Designing a minibinder against a Bacillaceae transposase

The target, a Bacillaceae transposase or one domain of it: MSKLTELYKQAETLNDEIPGELAKKIRVYAEIMQVLGRYHAAAINDYGQAYSARKMAFAQAVIDTPGTGVVKEAQAEIACNPLRMKEAEAEADKERWRNAKESTAEIINALKKQLETLQMEYNNAGK

The starting design, a 68-residue minibinder: DFEELQRKLSRTRSVAEAVATFKEYLDAGGEVDEDEAESSPEGVSPDSPEYVRRRALRELIFRAFEAA

Folding the sequences together gives this model.
């Protein structure tokens, strides 16, 4: 079981209606954010590697192809197209990790507001 | 059966195929190095088995997280 899945299960065991447990849940989500950040960084680098490989392949194909500049560039586009597909996959992947991280941040914000509300209700309940 | 996993992954050029192969390995009780999913060594070709394996593992982690 991944570290990410373990943390998510921990958060599910905590009761949103009990302020102490809700505060702990917010801390568990903060740890989830840290893990998501590391995966997102790795995905960004994977995209960078695909981008660089595609740029290099295009440049090398231009150098290696005889003919006019128009012919060279046409051949280079054909030759690097598989790498453009891999680049697109890596870009989409880094965006999925970014979206997961942003969605988790919004959950944390909602839980913080809920905790503030519960604390206010607790402070007022004695009267 | 780790050696068979490595041989299959070395022949795989797409992340989608690598994900399917990795999932079979995990379903059979295989273990993975989660630290590999967080790594991104410099100078690795997107065609290399190392790149593809890393991408496939991270994809499986993402799918497990999304299902939770």
């Amino acid at each position: 079981m991944s570290k990410l899945t373990e943390l998510y299960k921990q958060a599910e065991t905590l009761n949103d209606e009990i302020p102490g447990e809700l505060a702990k849940k917010i801390r568990v989500y903060a740890e989830i954010m840290q893990v998501l950040g590391r995966y997102h960084a790795a995905a960004i680098n994977d995209y960078g590697q695909a981008y660089s490989a595609r740029k290099m392949a295009f440049a090398q194909a231009v150098i290696d192809t005889p003919g006019t500049g128009v012919v060279k560039e046409a051949q280079a586009e054909i030759a690097c197209n598989p790498l453009r597909m891999k680049e697109a996959e890596a870009e989409a992947d880094k965006e999925r990790w970014r979206n997961a991280k942003e969605s988790t941040a919004e959950i944390i914000n909602a839980l913080k507001k809920q905790l503030e509300t519960l604390q206010m209700e607790y402070n007022n309940a004695g009267k | 059966d780790f050696e068979e996993l490595q041989r299959k992954l070395s022949r795989t050029r797409s992340v989608a195929e690598a994900v399917a192969t990795f999932k079979e390995y995990l379903d059979a009780g295989g273990e993975v190095d989660e630290d590999e999913a967080e790594s991104s060594p410099e100078g690795v070709s997107p065609d290399s088995p190392e790149y593809v394996r890393r991408r496939a593992l991270r994809e499986l982690i993402f799918r497990a997280f999304e299902a939770a």

The site is a largely helical face of the target. Leu4, Tyr8, Tyr39 and Trp97 offer nonpolar surface, while Arg38, Asp46, Lys86, Asp93 and Arg96 offer charges. The binder meets it with helix 3, helix 4 and the loop between them. Every structure and binding effect here is computed, not measured.

Each trial alters the working design, the best so far, which begins as the starting design. Changed residues are always the binder's.

Trial 1. Q: For predicted binding, is changing glutamate 38, arginine 54 and phenylalanine 62 all to methionine an upgrade or a downgrade? A: A downgrade, with no reliable binding pose. Glu38 in helix 3 had a salt bridge to target Arg38. In helix 4, Arg54 paired with target Asp46, and Phe62 lay against target Arg96 and Trp97. Methionine offers neither charge nor a ring, but which loss matters is unclear.

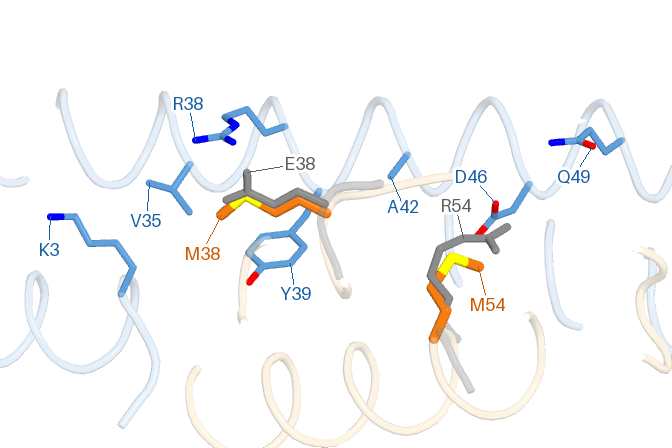
Glutamate 38 and arginine 54 to methionine near target Arg38, Tyr39 and Asp46, with old side chains gray, new ones orange and target residues blue. The close-ups each come from a single predicted structure, whose polar contacts are dashed; the text follows the consensus of the predictions, so the two can differ.

Trial 2. Q: What do glutamate 34 to tryptophan, alanine 37 to phenylalanine and arginine 58 to aspartate do to predicted affinity? A: They lower it sharply, and the pose becomes uncertain. Helix 3 gains bulky rings where Glu34 hydrogen-bonded to the backbone of target Lys3 and Ala37 grazed target Tyr39. In helix 4, an acid replaces the arginine that paired with target Asp46, plausibly turning attraction into repulsion.

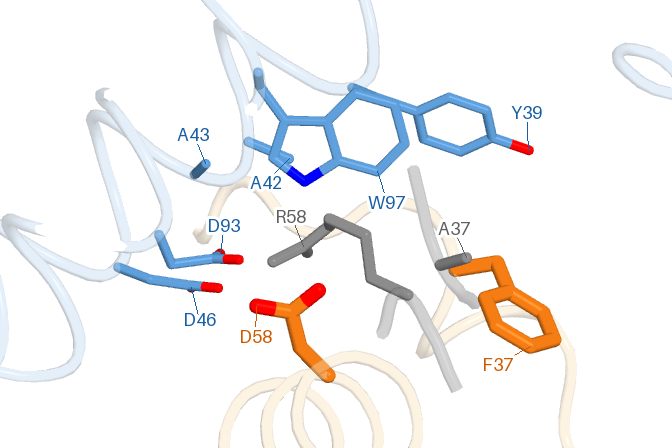
Arginine 58 to aspartate and alanine 37 to phenylalanine, overlaid on the earlier pose near target Tyr39 and Asp46.

Trial 3. Q: Is the binder predicted to be worse than the working design after glutamate 34 to arginine, glutamate 42 to isoleucine and arginine 54 to proline? A: Yes, much worse, with no dependable pose. Loop residue Glu42 only brushed target Gln49. Likelier causes are a positive charge beside target Lys3 and a proline disrupting helix 4.

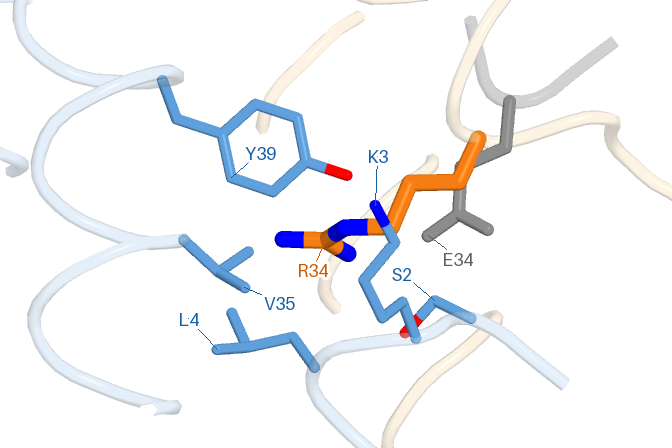
Glutamate 34 to arginine, overlaid on the earlier pose near target Ser2 and Lys3.

Trial 4. Q: Is valine 32 to isoleucine a predicted upgrade or downgrade? A: An upgrade, and it joins the working design. Neither side chain at this loop position steadily touches the target, so contacts do not explain the gain.

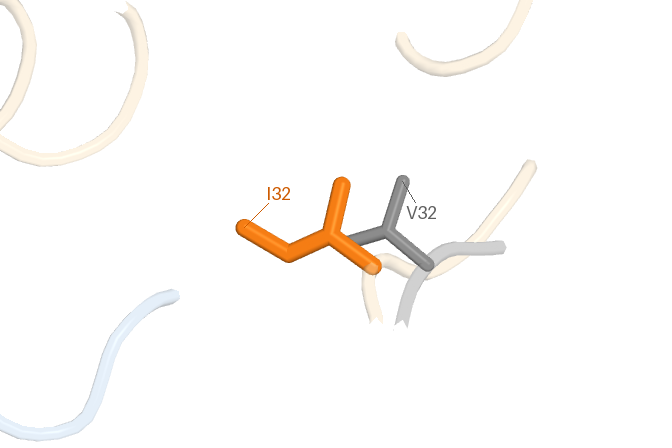
Valine 32 to isoleucine, with no target residue close enough to draw.

Trial 5. Q: What does phenylalanine 65 to aspartate do to predicted affinity? A: It lowers it. The ring, late in helix 4, rested on target Leu4, Ile32 and Leu36. Aspartate touches target Leu4 and Tyr8 and hydrogen-bonds to Thr5, which in this setting apparently does not repay the lost nonpolar packing.

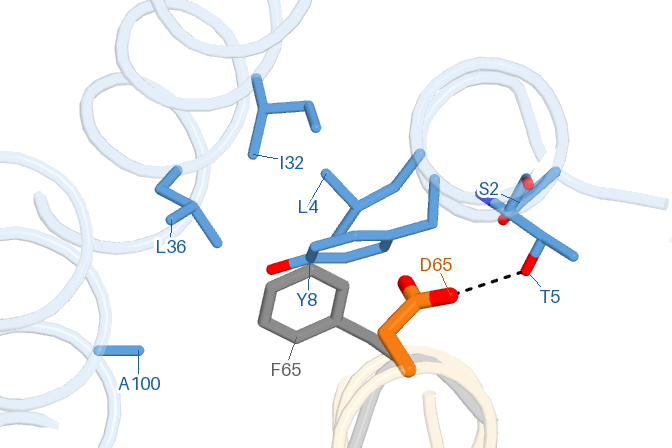
Phenylalanine 65 to aspartate near target Leu4, Thr5, Tyr8 and Leu36.

Trial 6. Q: Is modelled binding worse after alanine 37 to leucine, serine 40 to valine and glutamate 42 to aspartate? A: Yes, it is worse. Leu37 still only grazes target Tyr39 and Ala42. In the loop, Val40 keeps serine's contact with target Asn45, while Asp42 loses a faint touch on target Gln49. These small differences leave the decline unexplained.

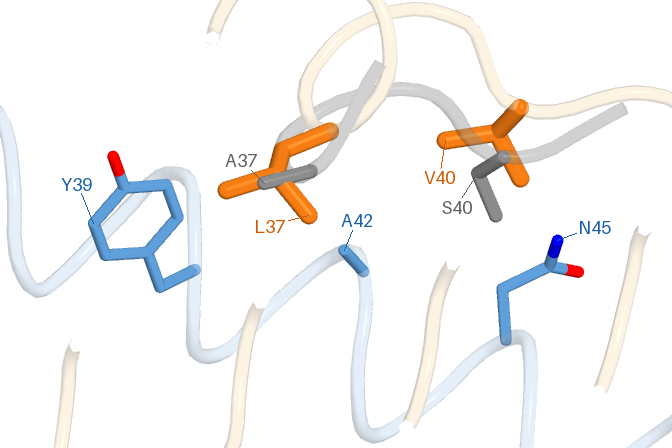
Serine 40 to valine and alanine 37 to leucine near target Tyr39, Ala42 and Asn45.

Trial 7. Q: Do aspartate 47 to serine, arginine 55 to alanine and phenylalanine 62 to leucine make a predicted upgrade or downgrade? A: A large downgrade. Loop position 47 loses its salt bridge to target Lys86, while Leu62 still meets target Arg96 and Trp97. Arg55 in helix 4 lay against target Asp46 and Ala90 and paired with Asp93. Alanine does none of this, making it a plausible but unproven cause.

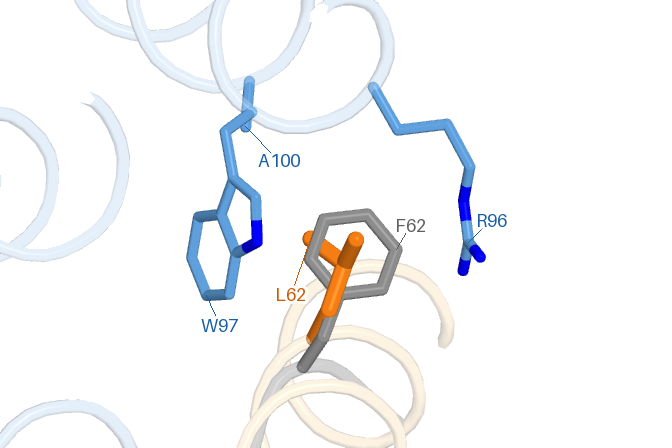
Phenylalanine 62 to leucine near target Arg96 and Trp97.

Trial 8. Q: What does arginine 54 to asparagine do to predicted affinity? A: It leaves it about unchanged, and is not adopted. The salt bridge to target Asp46 fades to a light touch, while binder Ser40 gains a hydrogen bond to that acid. With binder Arg58 also pairing there, Arg54 seems dispensable.

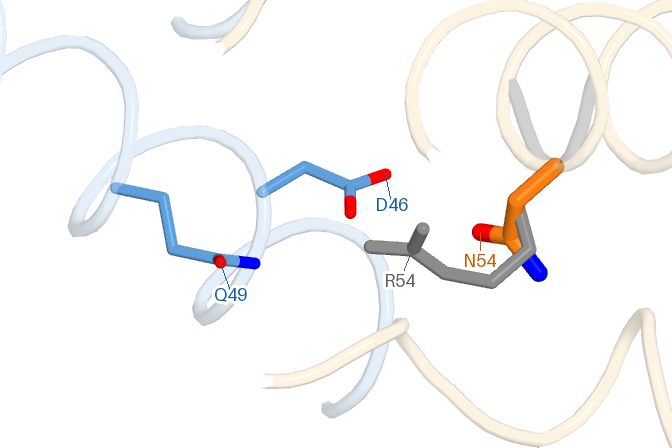
Arginine 54 to asparagine near target Asp46 and Gln49.

Trial 9. Q: Is the binder expected to be worse after arginine 13 to glutamine, arginine 58 to tyrosine and alanine 68 to asparagine? A: Yes, far worse, and it sits differently. Loop position 13 stays peripheral, and the terminal residue 68 leaves target Tyr8. Arg58 lay against target Tyr39, Ala42 and Trp97 and paired with Asp46 and Asp93. Tyrosine makes no steady contact, suggesting a lost anchor.

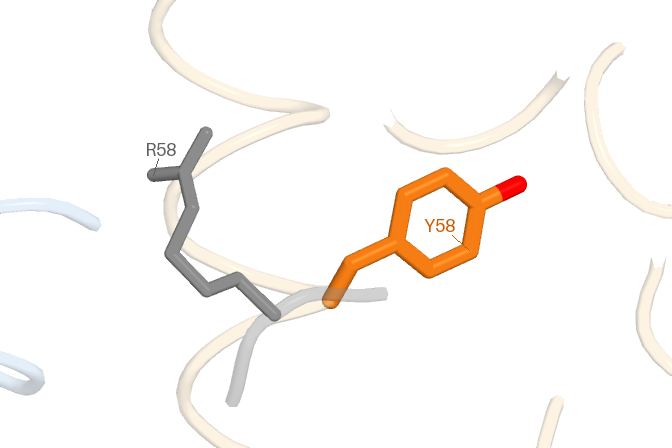
Arginine 58 to tyrosine, with the old binder overlaid on the new pose and no target residue close enough to draw.

Trial 10. Q: For predicted binding, is aspartate 47 to alanine an upgrade or a downgrade? A: Neither; it is a sideways move and is not kept. Alanine gives up the salt bridge and merely brushes target Lys86. That pair seems to add little, perhaps because water competes for both charges.

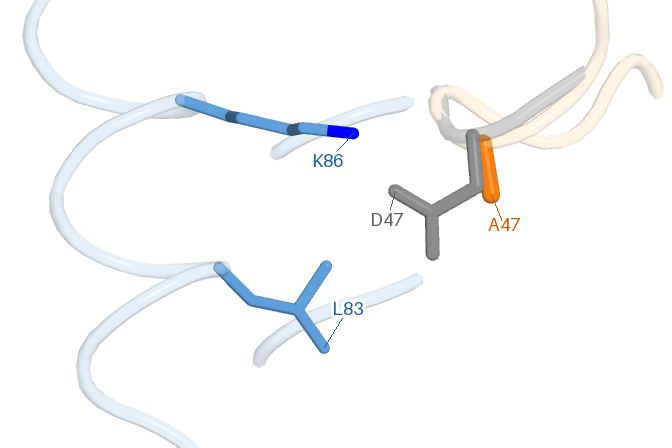
Aspartate 47 to alanine near target Leu83 and Lys86.

Trial 11. Q: What does threonine 21 to valine do to computed affinity? A: It leaves it much the same, so threonine stays. The two are similar in shape, and neither has steady contact with the target from helix 2.

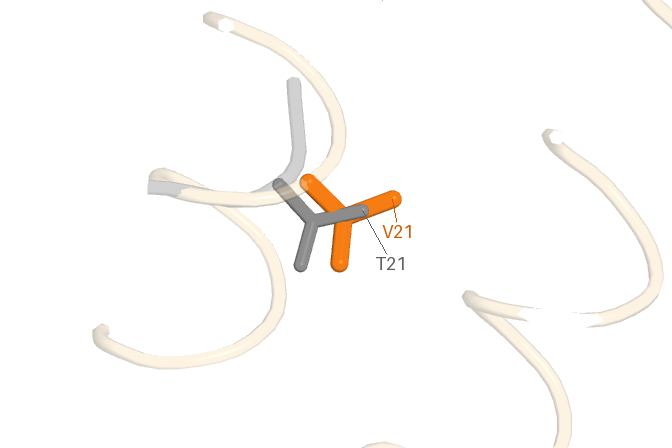
Threonine 21 to valine, with no target residue close enough to draw.

Trial 12. Q: Is predicted binding worse after arginine 13 to tryptophan, glutamate 34 to valine and alanine 68 to tyrosine? A: Yes, it is worse. Trp13, like the arginine, only skims target Lys86, and Tyr68 extends from target Tyr8 to Glu12. Valine cannot keep Glu34's hydrogen bond to the backbone of target Lys3, which may outweigh that added contact.

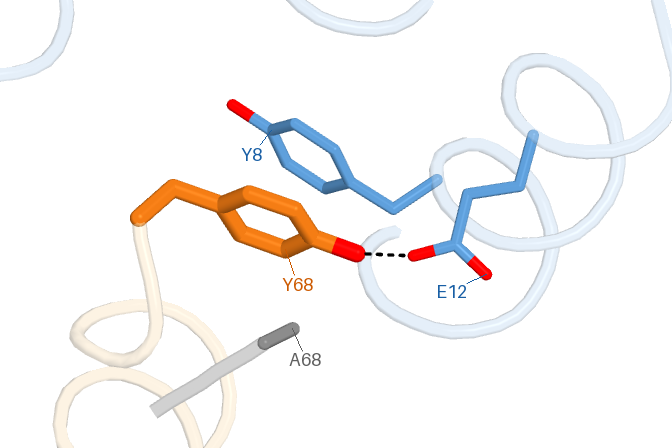
Alanine 68 to tyrosine near target Tyr8 and Glu12, with the old binder overlaid on the new pose.

Trial 13. Q: Do valine 52 to isoleucine, arginine 54 to asparagine and phenylalanine 62 to tyrosine make a predicted upgrade or downgrade? A: An upgrade, and all three helix 4 changes enter the working design. Ile52 just reaches target Lys86, Asn54 gives up the bridge to target Asp46, and Tyr62 keeps a ring against target Arg96 and Trp97. The backbone of binder Gly43 and Val44 gains hydrogen bonds to target Gln49, so a better-seated loop may help. Asn54 alone was neutral, and the credit cannot be divided further.

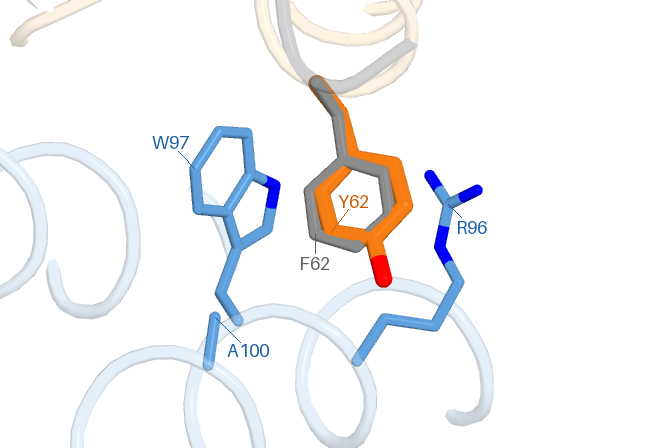
Phenylalanine 62 to tyrosine near target Arg96 and Trp97.

Trial 14. Q: What does phenylalanine 65 to aspartate do to the predicted affinity of this updated design? A: It lowers it again. Aspartate hydrogen-bonds to target Thr5 and stays against Leu4 and Tyr8, but loses the ring's contacts with Leu36 and Ala100. Made alone, the trade still seems unfavorable.

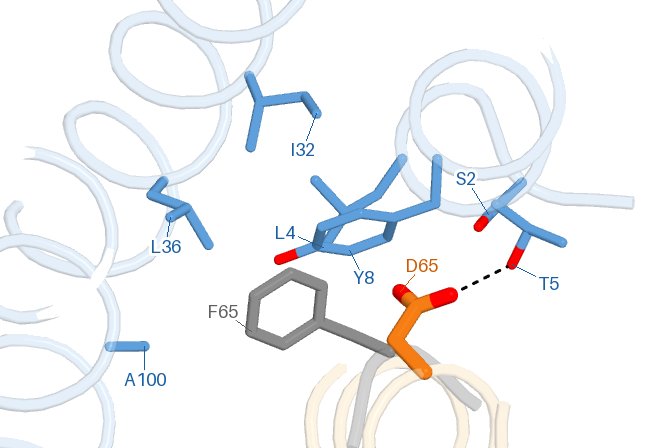
Phenylalanine 65 to aspartate near target Thr5, Leu36 and Ala100.

Trial 15. Q: Is modelled binding worse after alanine 37 to glutamate, serine 39 to tryptophan and tyrosine 51 to arginine? A: Yes, much worse, with no trustworthy pose. Ala37 rested on target Tyr39, and loop residue Ser39 grazed target Ala42, so larger residues may crowd them. Tyr51 in helix 4 lay against target Asp46 and hydrogen-bonded to its backbone, a fit arginine may not reproduce.

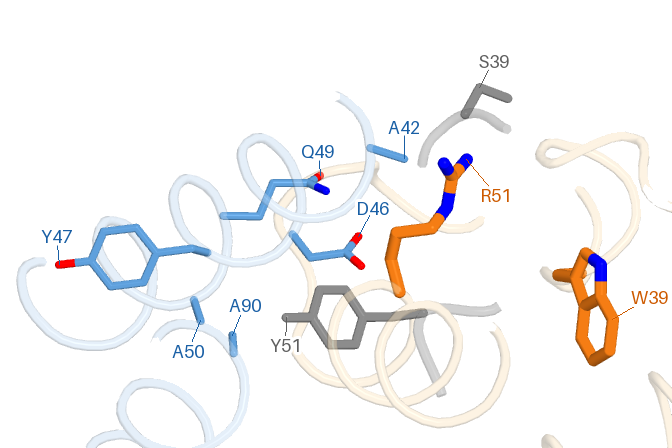
Tyrosine 51 to arginine and serine 39 to tryptophan, overlaid on the earlier pose near target Ala42 and Asp46.

Trial 16. Q: Do leucine 26 to valine, glutamate 34 to aspartate and phenylalanine 65 to aspartate make a predicted upgrade or downgrade? A: An upgrade, and all three are carried forward. Position 26 in helix 2 stays without steady target contact. The shorter Asp34 keeps the hydrogen bond to target Lys3 and now also packs against it. Asp65 again bonds to target Thr5, and binder Ile61 gains contact with target Ser2 and Leu4. Since Asp65 hurt alone, the gain probably depends on its companions, perhaps through a closer fit around the target's first residues.

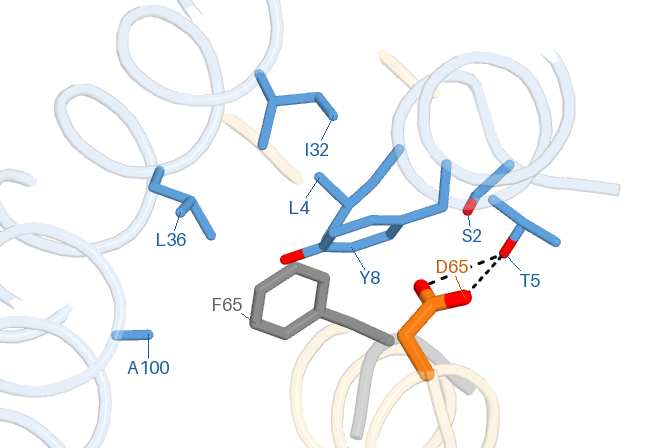
Phenylalanine 65 to aspartate near target Ser2, Leu4, Thr5 and Tyr8.

Trial 17. Q: What do serine 40 to valine, tyrosine 51 to phenylalanine and glutamate 59 to asparagine do to predicted affinity? A: They lower it greatly, leaving the pose in doubt. The changes remove the hydroxyls through which Ser40 bonded to target Asn45 and Asp46, and Tyr51 to the Asp46 backbone. Helix 4 also loses Glu59's salt bridge to target Arg96. Any of these polar losses could contribute.

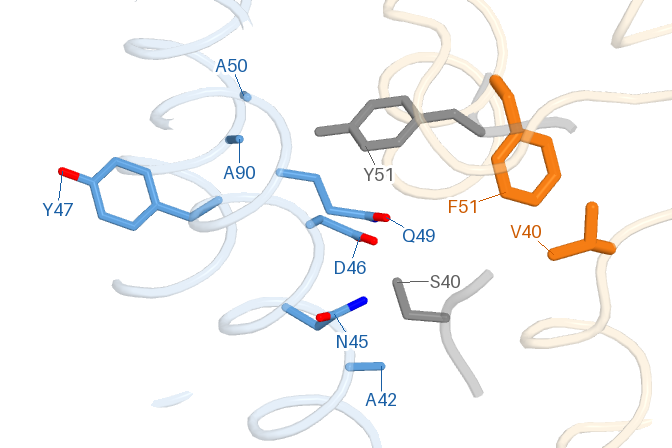
Serine 40 to valine and tyrosine 51 to phenylalanine, overlaid on the earlier pose near target Asn45 and Asp46.

Trial 18. Q: Is the binder predicted to be worse after aspartate 34 to serine, glutamate 38 to phenylalanine and arginine 58 to lysine? A: Yes, far worse, and no convincing pose emerges. Helix 3 loses the acids that engaged target Lys3 and Arg38. Lysine keeps the charge facing target Asp46 but lacks arginine's flat, hydrogen-bonding tip. The individual costs are unknown.

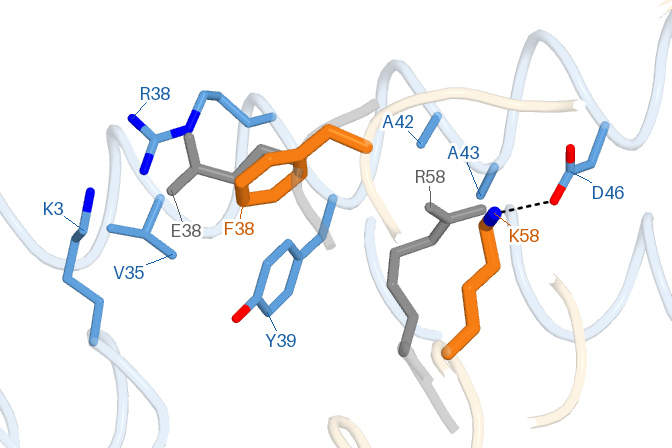
Glutamate 38 to phenylalanine and arginine 58 to lysine near target Lys3, Arg38 and Asp46.

The best design is the one from trial 16, which also carries the changes from trials 4 and 13. It is predicted to bind far better than the start, with a confidently modelled interface.

Its sequence: DFEELQRKLSRTRSVAEAVATFKEYVDAGGEIDDDEAESSPEGVSPDSPEYIRNRALRELIYRADEAA

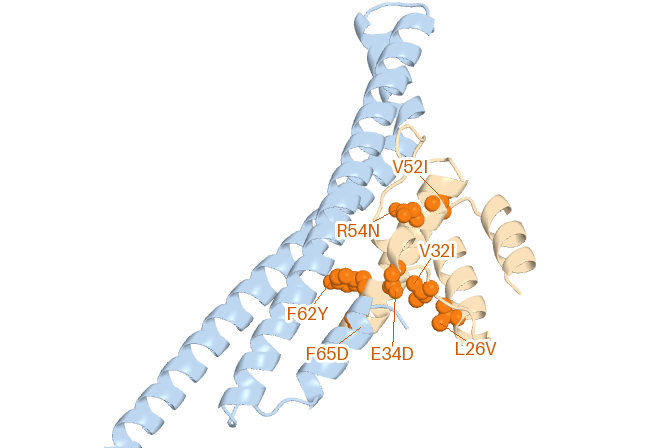
The final complex, with the target pale blue, the binder pale orange and side chains that differ from the start as orange spheres.

What does this target want from a binder? The predictions favor acids at binder positions 34 and 38, facing target Lys3 and Arg38, and arginines at 55 and 58, facing target Asp93 and Asp46. They favor the hydroxyls of Ser40 and Tyr51 around target Asp46, a loop whose backbone bonds to target Gln49, and an aromatic ring at 62 against target Arg96 and Trp97. Binder Ile61 covers target Leu4 and Tyr39, and Glu59 pairs with target Arg96. Most of these preferences are inferred from contacts and grouped changes.

The salt bridges from binder positions 47 and 54 each appear expendable. At 65, the predictions favor phenylalanine over a lone change to aspartate, which comes out ahead only alongside Val26 and Asp34. They argue against larger residues at 37, proline within helix 4, replacing Arg58, and stripping charges or hydroxyls from the main polar contacts.